Refining a helical minibinder against an archaeal DUF211 protein

The starting design is an 80-residue minibinder that lays two helices against its target, a DUF211 domain-containing protein from Archaea. All structures and binding changes described here are computed, and none has been checked by experiment.

Target sequence: MWIRSRKRLSSNVPIGKAPRSRHPVSDIKRIVLDVLKPHKPSLVDMSLRLSGLKGVDGVNLTLHEVDQETESVKVTIEGTSINYPSVEETLREMGAVIHSVDLVSTGKRLVEDVRTPQDHR

Starting binder sequence: SRRRKRIKREYFRDINKLYDETKAEDRYLYDKDKAKYEERGPAAREELIAKLEKDLRKLDKEYLEELDKLLEELERKLAQ

Co-folded model of the target and the binder:
């Protein structure tokens, strides 16, 4: 009886190197990205790969736009010690491109956005 | 711009094609190995699994190398 035990390419792509350290290398607690992705891997596959990264507690992927070759996705990541280079590499390995980093929260606590006059522009 | 939008669209078309081609080769290698197992039987199992794993690692490496080339091309075109 021959049984295939290995996950498929899209599920088994290396995440990239995480540093081995006694101390946290990042103090990022939340990051929001505007991402362009190919149609494959799926939104679900991308979510699962990102949520598996060290220092990540959870992810939310919201699809904004789908066109012929591209999907525009809002990627929200929260965690205790998010390693941004690992996030970049994971997205790059899926053929995705980061359009912009829209929000970053660092430090011991999440600090909520405070509305200012500039926010109305 | 329409130029930058076209460049990105072409990149994503090529990535979608690369992904599909890689998945097709993955399936081909799997099916070929399974057929050899059916022909040679359980005694060959470990040898066949080891070869399949080696071929799949090579395929994964080739996929990532080609993906990197396409990303570099995208970046180059957008910088012009």
């Amino acid at each position: 009886m021959w049984i295939r035990s290995r996950k498929r390419l899209s599920s088994n792509v290396p995440i990239g190197k995480a540093p081995r350290s006694r101390h946290p290398v990042s103090d990022i607690k939340r990051i929001v990205l505007d991402v362009l992705k190919p149609h494959k891997p799926s939104l679900v596959d991308m979510s699962l790969r990102l949520s598996g990264l060290k220092g990540v507690d959870g992810v939310n992927l919201t699809l904004h736009e789908v066109d012929q070759e591209t999907e525009s996705v809002k990627v929200t990541i929260e965690g205790t010690s998010i390693n941004y280079p690992s996030v970049e590499e994971t997205l790059r390995e899926m053929g995705a491109v980061i359009h912009s980093v829209d929000l970053v929260s660092t430090g011991k606590r999440l600090v909520e956005d405070v509305r200012t006059p500039q926010d109305h522009r | 711009s329409r130029r930058r939008k076209r460049i990105k669209r072409e990149y994503f078309r090529d990535i979608n094609k690369l992904y599909d081609e890689t998945k097709a080769e993955d399936r081909y290698l799997y099916d070929k190995d399974k057929a050899k197992y059916e022909e040679r039987g359980p005694a060959a199992r470990e040898e066949l699994i080891a070869k399949l794993e080696k071929d799949l690692r090579k395929l994964d490496k080739e996929y990532l190398e080609e993906l990197d080339k396409l990303l570099e091309e995208l970046e180059r075109k957008l910088a012009q």

On the binder's first helix, Phe12 sits among target Leu36, Lys37, Pro38, Glu69, Thr70 and Val97, while Tyr11 and Asn16 form hydrogen bonds to the target's backbone. The helix then runs alongside the target's N-terminal loop, which is rich in arginine and lysine. The second helix meets the same loop and continues past target Arg92, Glu93 and Gly95. Each step is compared with the template, the best design so far, and only an improvement replaces it.

The first step changes leucine 71 to glutamate, on the second helix, and is predicted to weaken binding greatly. Leu71 rests against target Arg92, so an opposite charge might seem a natural partner. The variant cannot be placed reliably, but one inference is that this position needs a nonpolar surface to cover the hydrocarbon part of the arginine.

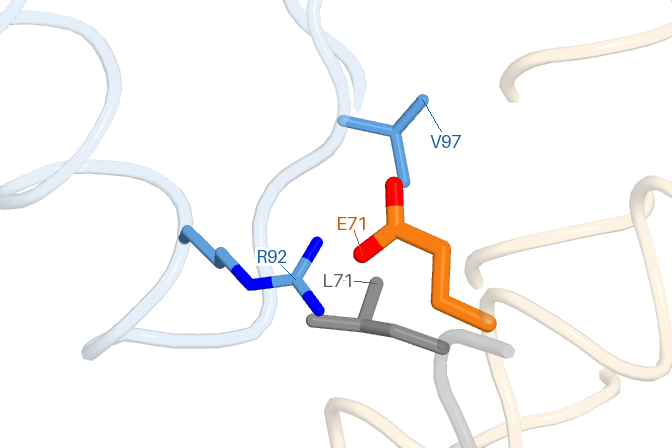
Leucine 71 to glutamate, laid onto the template's pose near target Arg92 and Val97, with the old side chain gray, the new one orange and target residues blue. Dashes in these pictures mark polar contacts in a single prediction; the text counts only contacts that most of the models share.

Changing tyrosine 37 to isoleucine, on the first helix, makes the design much less likely to bind, by the model. Tyr37 lies against target Met1 and Trp2 and hydrogen-bonds to the Met1 backbone. Isoleucine has neither the ring nor the hydroxyl, which may explain the loss, although its own contacts are uncertain.

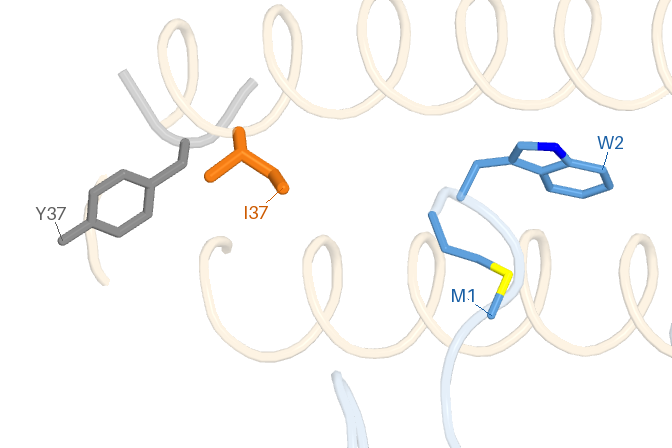
Tyrosine 37 to isoleucine, beside target Met1 and Trp2.

The next substitution, leucine 71 to isoleucine, is expected to hurt. No dependable arrangement of the complex emerges. Isoleucine is as nonpolar as leucine but branches closer to the backbone, and it costs less than glutamate does, suggesting that both shape and nonpolar character matter against target Arg92.

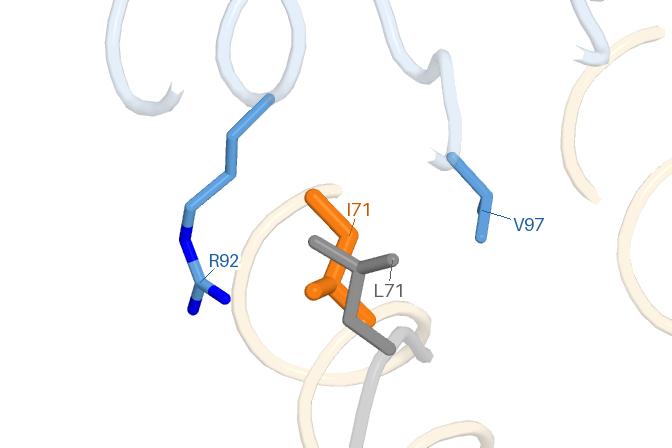
Leucine 71 to isoleucine, near target Arg92 and Val97.

Tyrosine 19 to glutamate and isoleucine 49 to phenylalanine, one on each helix, together weaken predicted binding sharply. In the template, Tyr19 touches target Ser10 and Lys40, and Ile49 touches target Trp2. Removing one ring may sacrifice packing and adding the other may cause crowding, but the variant's placement is unresolved and the effects cannot be separated.

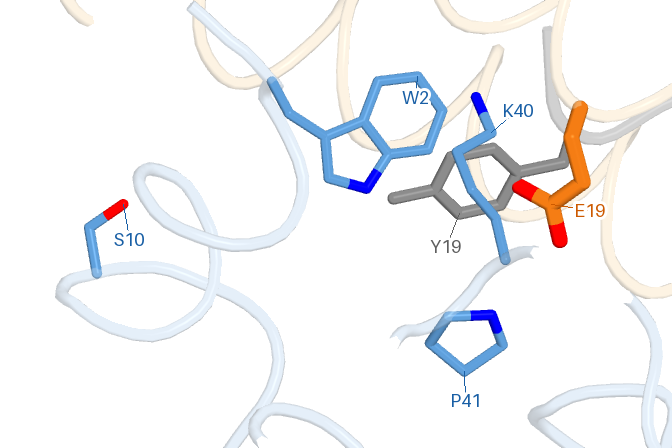
Tyrosine 19 to glutamate, with target Trp2, Ser10, Lys40 and Pro41.

With phenylalanine 12 to arginine and tyrosine 63 to arginine, the model finds binding far less likely. Phe12 fills the site around target Leu36, Pro38 and Val97, while Tyr63, on the second helix, covers target Leu9. Both substitutions put a flexible, charged group where a ring meets nonpolar surface. That is a plausible cause, though there is no trustworthy structure to confirm it.

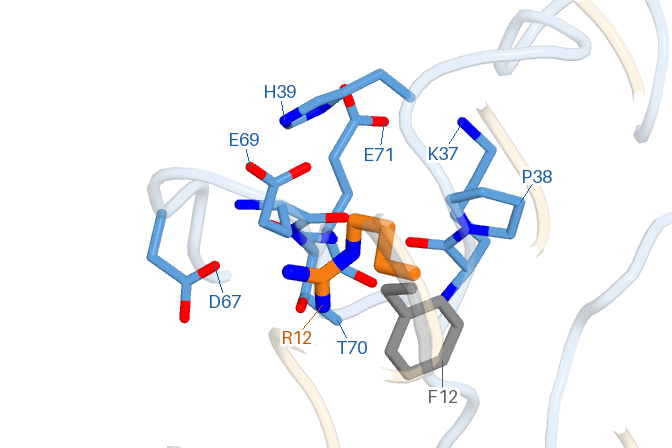
Phenylalanine 12 to arginine, laid onto the template's pose near target Lys37, Pro38, Glu69 and Thr70.

On its own, phenylalanine 12 to valine is predicted to weaken binding. Valine is nonpolar but probably too short to span the site between target Pro38, Thr70 and Val97 as the ring does. The model is unsure where this variant sits.

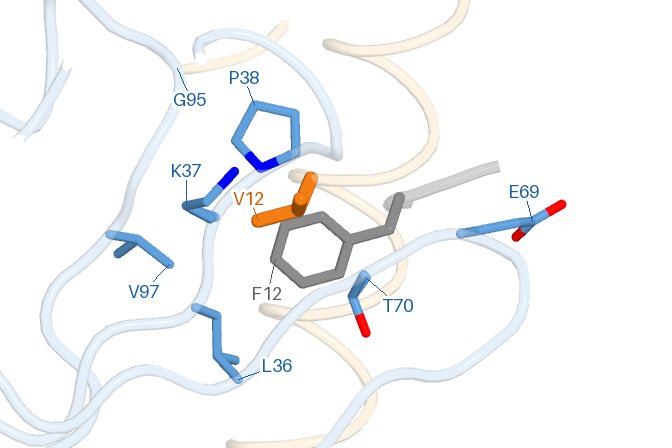
Phenylalanine 12 to valine, among target Leu36, Pro38, Thr70 and Val97.

Changing threonine 22 to isoleucine, on the first helix, leaves predicted binding about the same. Thr22 touches target Leu9, whereas isoleucine finds no lasting partner. Elsewhere, binder Tyr63 gains a hydrogen bond to the backbone of target Glu93. The exchange brings no net benefit, and the starting design remains the template.

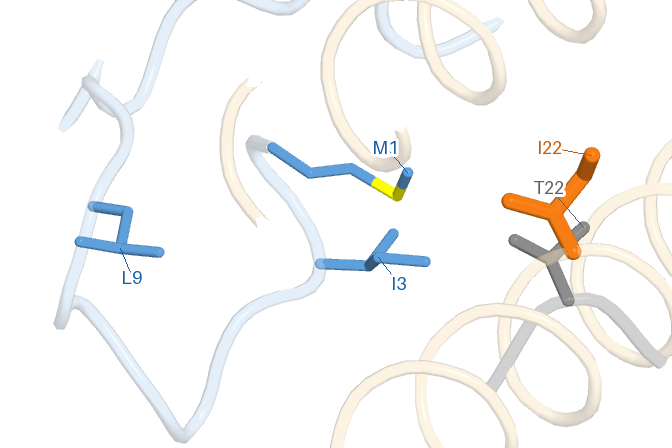
Threonine 22 to isoleucine, near target Met1, Ile3 and Leu9.

The next step pairs lysine 23 to glutamate with arginine 27 to aspartate, both on the first helix, and is predicted to strengthen binding. Lys23 holds a positive charge close to target Arg8, whereas Glu23 forms a salt bridge with target Lys40. Neither residue at position 27 makes a consistent contact. The binder shifts, and its Lys34 and Ile49 leave target Trp2. Replacing positive charges with negative ones probably suits this basic region, though neither substitution can be credited alone. Both enter the template.

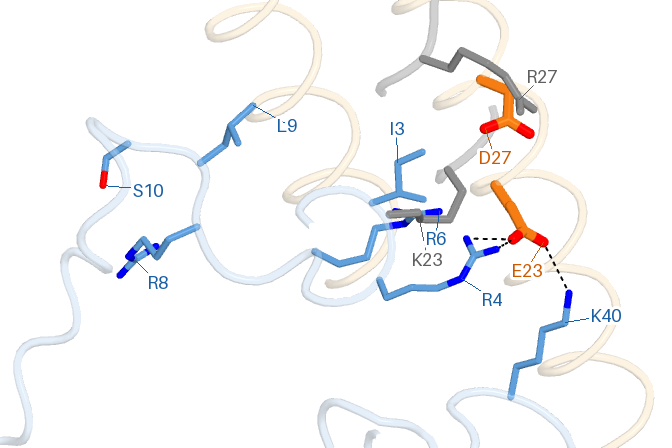
Lysine 23 to glutamate and arginine 27 to aspartate, with target Arg4, Arg6, Arg8 and Lys40.

Lysine 8 to tyrosine, one helical turn from Phe12, is expected to help. The lysine only grazes target Leu36 and His99, while tyrosine packs against both strand residues, plausibly extending the patch that Phe12 covers. Binder Asp27 also gains a salt bridge with target Lys7, and binder Glu75 loses its bridge with target Arg92. Tyr8 is carried forward.

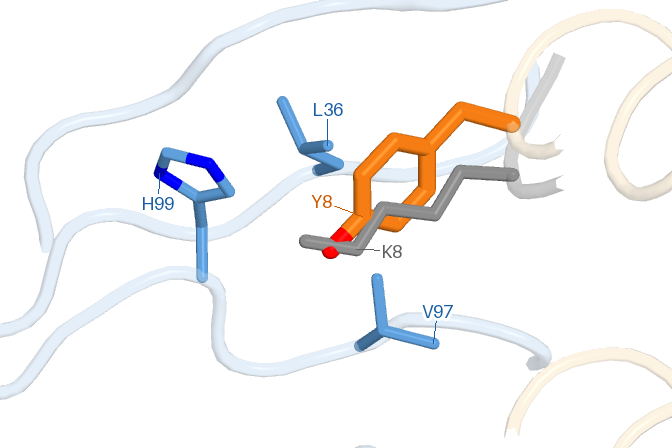
Lysine 8 to tyrosine, beside target Leu36, Val97 and His99.

Combining aspartate 26 to arginine with aspartate 68 to glutamate makes binding less likely, by the model. Asp26, on the first helix, forms salt bridges with target Arg4 and Lys7, and arginine instead brings a like charge up to Arg4. On the second helix, Glu68 preserves the bridge to target Arg92. The binder moves, restoring the Glu75 bridge but losing packing against target Trp2, Ile3 and Val97. The charge reversal is the likelier cause, although it is not tested alone.

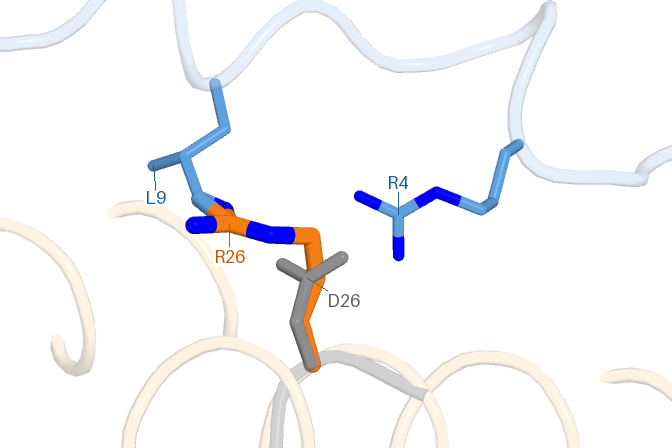
Aspartate 26 to arginine, near target Arg4 and Leu9, with the old binder laid onto the new pose.

Changing isoleucine 15 to alanine, on the first helix, strengthens predicted binding. Ile15 presses on target Pro38, which alanine hardly reaches. As the binder resettles, its Tyr19, Leu64 and Leu67 gain packing against target Pro41, Glu93 and Gly95, respectively, while some packing on target Ile3, Val97 and His99 is lost. A smaller side chain may let the helices seat better overall. Ala15 joins the template.

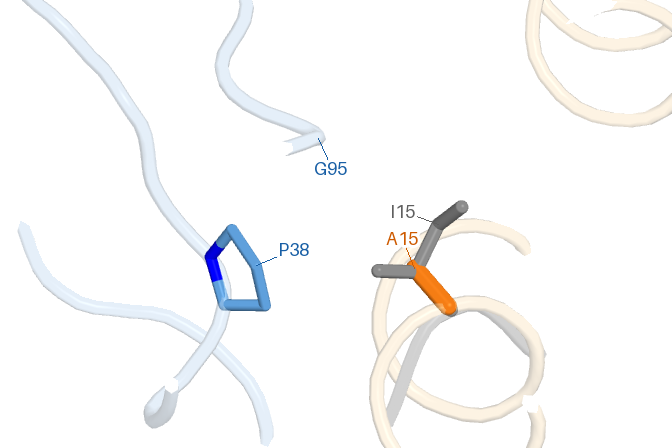
Isoleucine 15 to alanine, with target Pro38 and Gly95.

Phenylalanine 12 to tryptophan is expected to hurt badly. Phe12 still occupies its site beside target Leu36, Pro38 and Val97 in the template, but the variant has no reliable placement. Since valine also fares poorly, the site seems sensitive to size and shape, and a larger ring need not fit better.

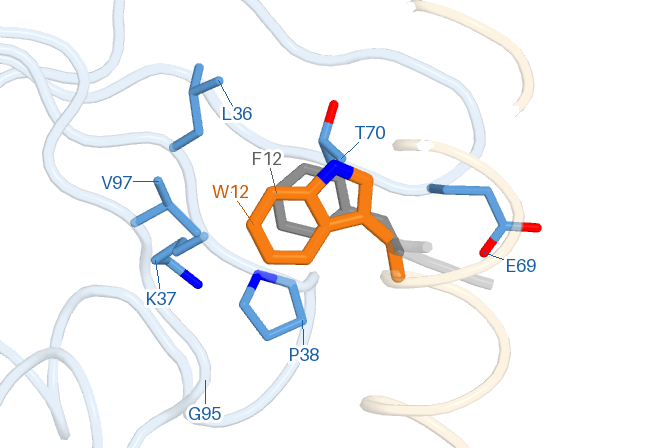
Phenylalanine 12 to tryptophan, among target Leu36, Pro38, Glu69 and Val97.

Near the end of the second helix, leucine 74 to methionine makes the design far less likely to bind, by the model. Leu74 only brushes target Val97, and methionine holds no contact. The binder shifts toward target Pro38 and Met94, losing its packing on target Glu93 and the bridge from its Asp26 to target Arg4. The contacts at position 74 do not explain so large an effect.

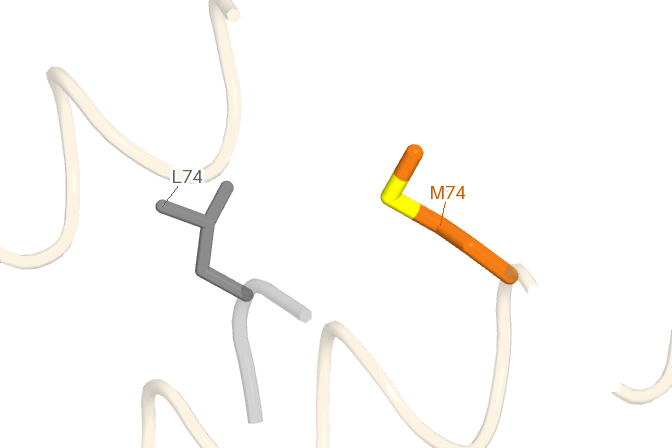
Leucine 74 to methionine, with the old binder laid onto the new pose and no target residue near enough to draw.

Aspartate 60 to tyrosine, also on the second helix, makes little difference to predicted binding. Asp60 scarcely reaches target Met1, while tyrosine lies against target Leu9, Asn12 and Pro14. The repositioned binder also picks up target Trp2 but loses the Asp26 bridge to target Arg4. Added contact does not guarantee improvement, and the template keeps Asp60.

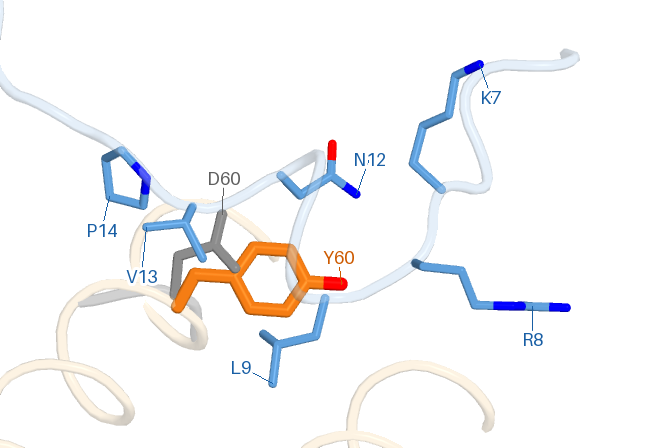
Aspartate 60 to tyrosine, near target Leu9, Asn12 and Pro14, with the old binder laid onto the new pose.

On the first helix, asparagine 16 to arginine is predicted to weaken binding. Asn16 rests on target Pro38 and hydrogen-bonds to the backbone of His39 and to both the backbone and side chain of Glu69. Arginine instead packs against Glu69 and forms a salt bridge with it. Although the shifted binder gains contacts elsewhere, these apparently cannot replace the well-aligned hydrogen bonds of a short amide.

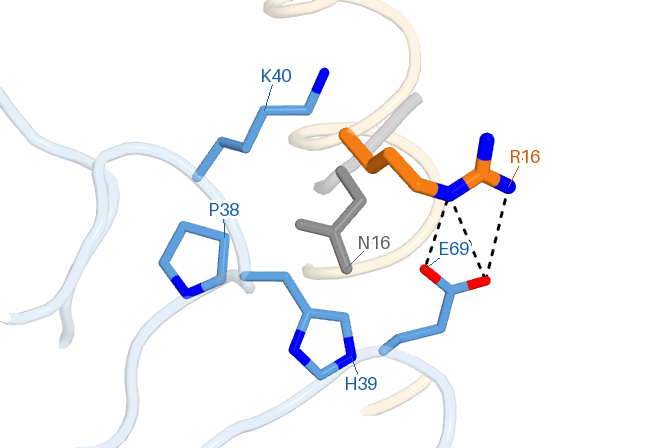
Asparagine 16 to arginine, with target Pro38, His39, Lys40 and Glu69.

Taken together, phenylalanine 12 to tryptophan and aspartate 33 to serine are expected to hurt greatly. Here tryptophan reaches the same target residues as phenylalanine, and position 33, further along the helix, has no stable partner before or after. The binder moves, however, drawing its Asn16 off target Pro38 and breaking the Asp26 bridge to target Arg4. Tryptophan alone is similarly costly, so the larger ring probably fits only by disturbing its surroundings.

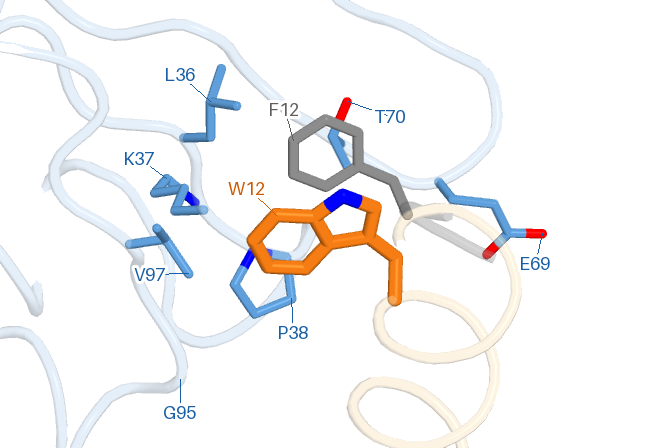
Phenylalanine 12 to tryptophan, with target Leu36, Lys37, Pro38, Thr70 and Val97.

After changing glutamate 53 to methionine, on the second helix, the design is about as likely to bind, by the model. A glancing contact with target Ile15 gives way to packing on target Leu9, while a shift separates binder Asp26 from its salt bridge with target Arg4. Gain and loss may cancel, and the substitution is not kept.

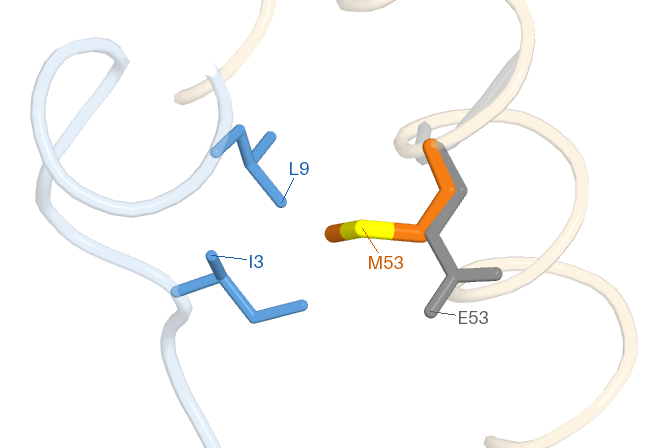
Glutamate 53 to methionine, near target Ile3 and Leu9, with the old binder laid onto the new pose.

Aspartate 20 to glutamate with leucine 56 to tryptophan, one on each helix, is predicted to be roughly neutral. Position 20 loses its salt bridge with target Lys40. Position 56 trades packing on target Arg4 for faint contact with Ile3, Arg6 and Lys7. The binder adjusts so that its Tyr8 regains target His99, which may compensate. The template is unchanged.

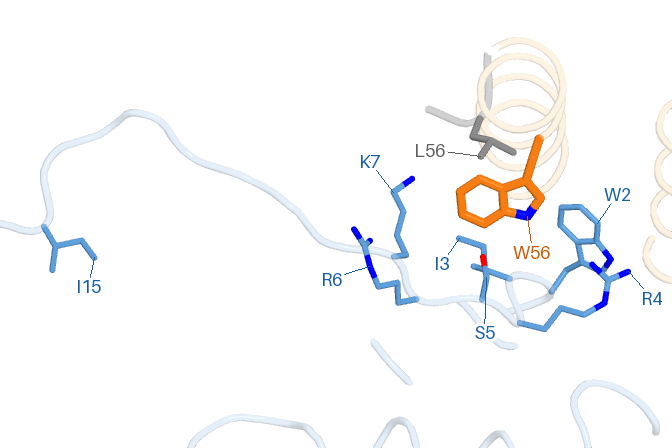
Leucine 56 to tryptophan, near target Ile3, Arg4, Arg6 and Lys7.

Pairing phenylalanine 12 to tyrosine with tyrosine 19 to isoleucine weakens predicted binding. Tyr12 keeps most of the ring's contacts and hydrogen-bonds to the backbones of target Leu36 and Val97, but no longer packs against Val97. Position 19 moves from target Lys40 and Pro41 to Trp2 and Pro38 as the binder shifts, with new contacts elsewhere to target Ile3 and Glu93. Burying a hydroxyl may cost more than its bonds repay, or the ring at 19 may be missed; this step cannot tell which.

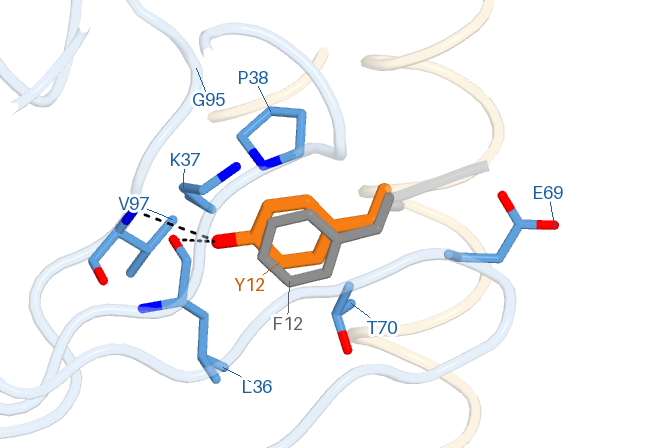
Phenylalanine 12 to tyrosine, among target Leu36, Pro38, Glu69 and Val97.

The best design overall carries lysine 8 to tyrosine, isoleucine 15 to alanine, lysine 23 to glutamate and arginine 27 to aspartate. By the model, it is far more likely to bind than the starting design, and its interface is predicted with confidence.

Final binder sequence: SRRRKRIYREYFRDANKLYDETEAEDDYLYDKDKAKYEERGPAAREELIAKLEKDLRKLDKEYLEELDKLLEELERKLAQ

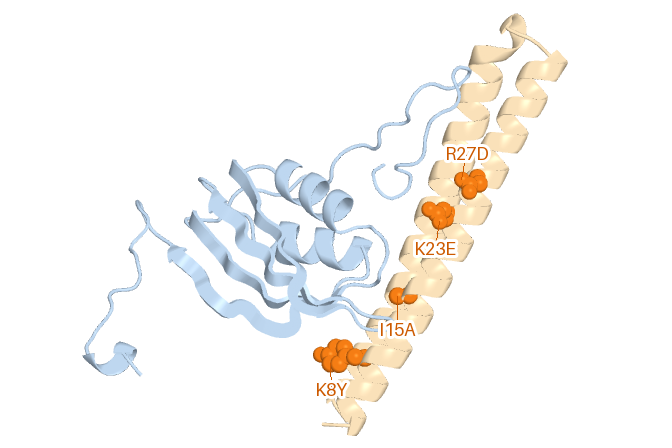
The whole final complex, with the target pale blue, the binder pale orange and the side chains that differ from the start as orange spheres.

Against this target, the predictions favor an interface centered on binder Phe12, in the site around target Leu36, Pro38 and Val97. Every variant that replaces it fares worse. Around it they favor tyrosine at 8 to cover Leu36, a small residue at 15 beside Pro38, and asparagine at 16 to bond with the target's backbone. Tyr19 appears worth keeping, though it is changed only in pairs.

Facing target Lys40 and the basic N-terminal loop, the predictions favor an acidic binder surface that includes Glu23, Asp26 and Asp27, again on evidence from paired substitutions. On the second helix they favor Leu71 against target Arg92, flanked by acidic residues at 68 and 75. Leu74 and Tyr37 are also best retained: neither has a firm contact in the final complex, but replacing either is very costly in the template where it is tried.

The predictions argue against positive charge facing the basic loop, a different size or shape at 12 or 71, and trading the backbone hydrogen bonds at 16 for a salt bridge. Larger or more nonpolar side chains along the N-terminal loop, at binder positions 22, 53, 56 and 60, bring no predicted gain.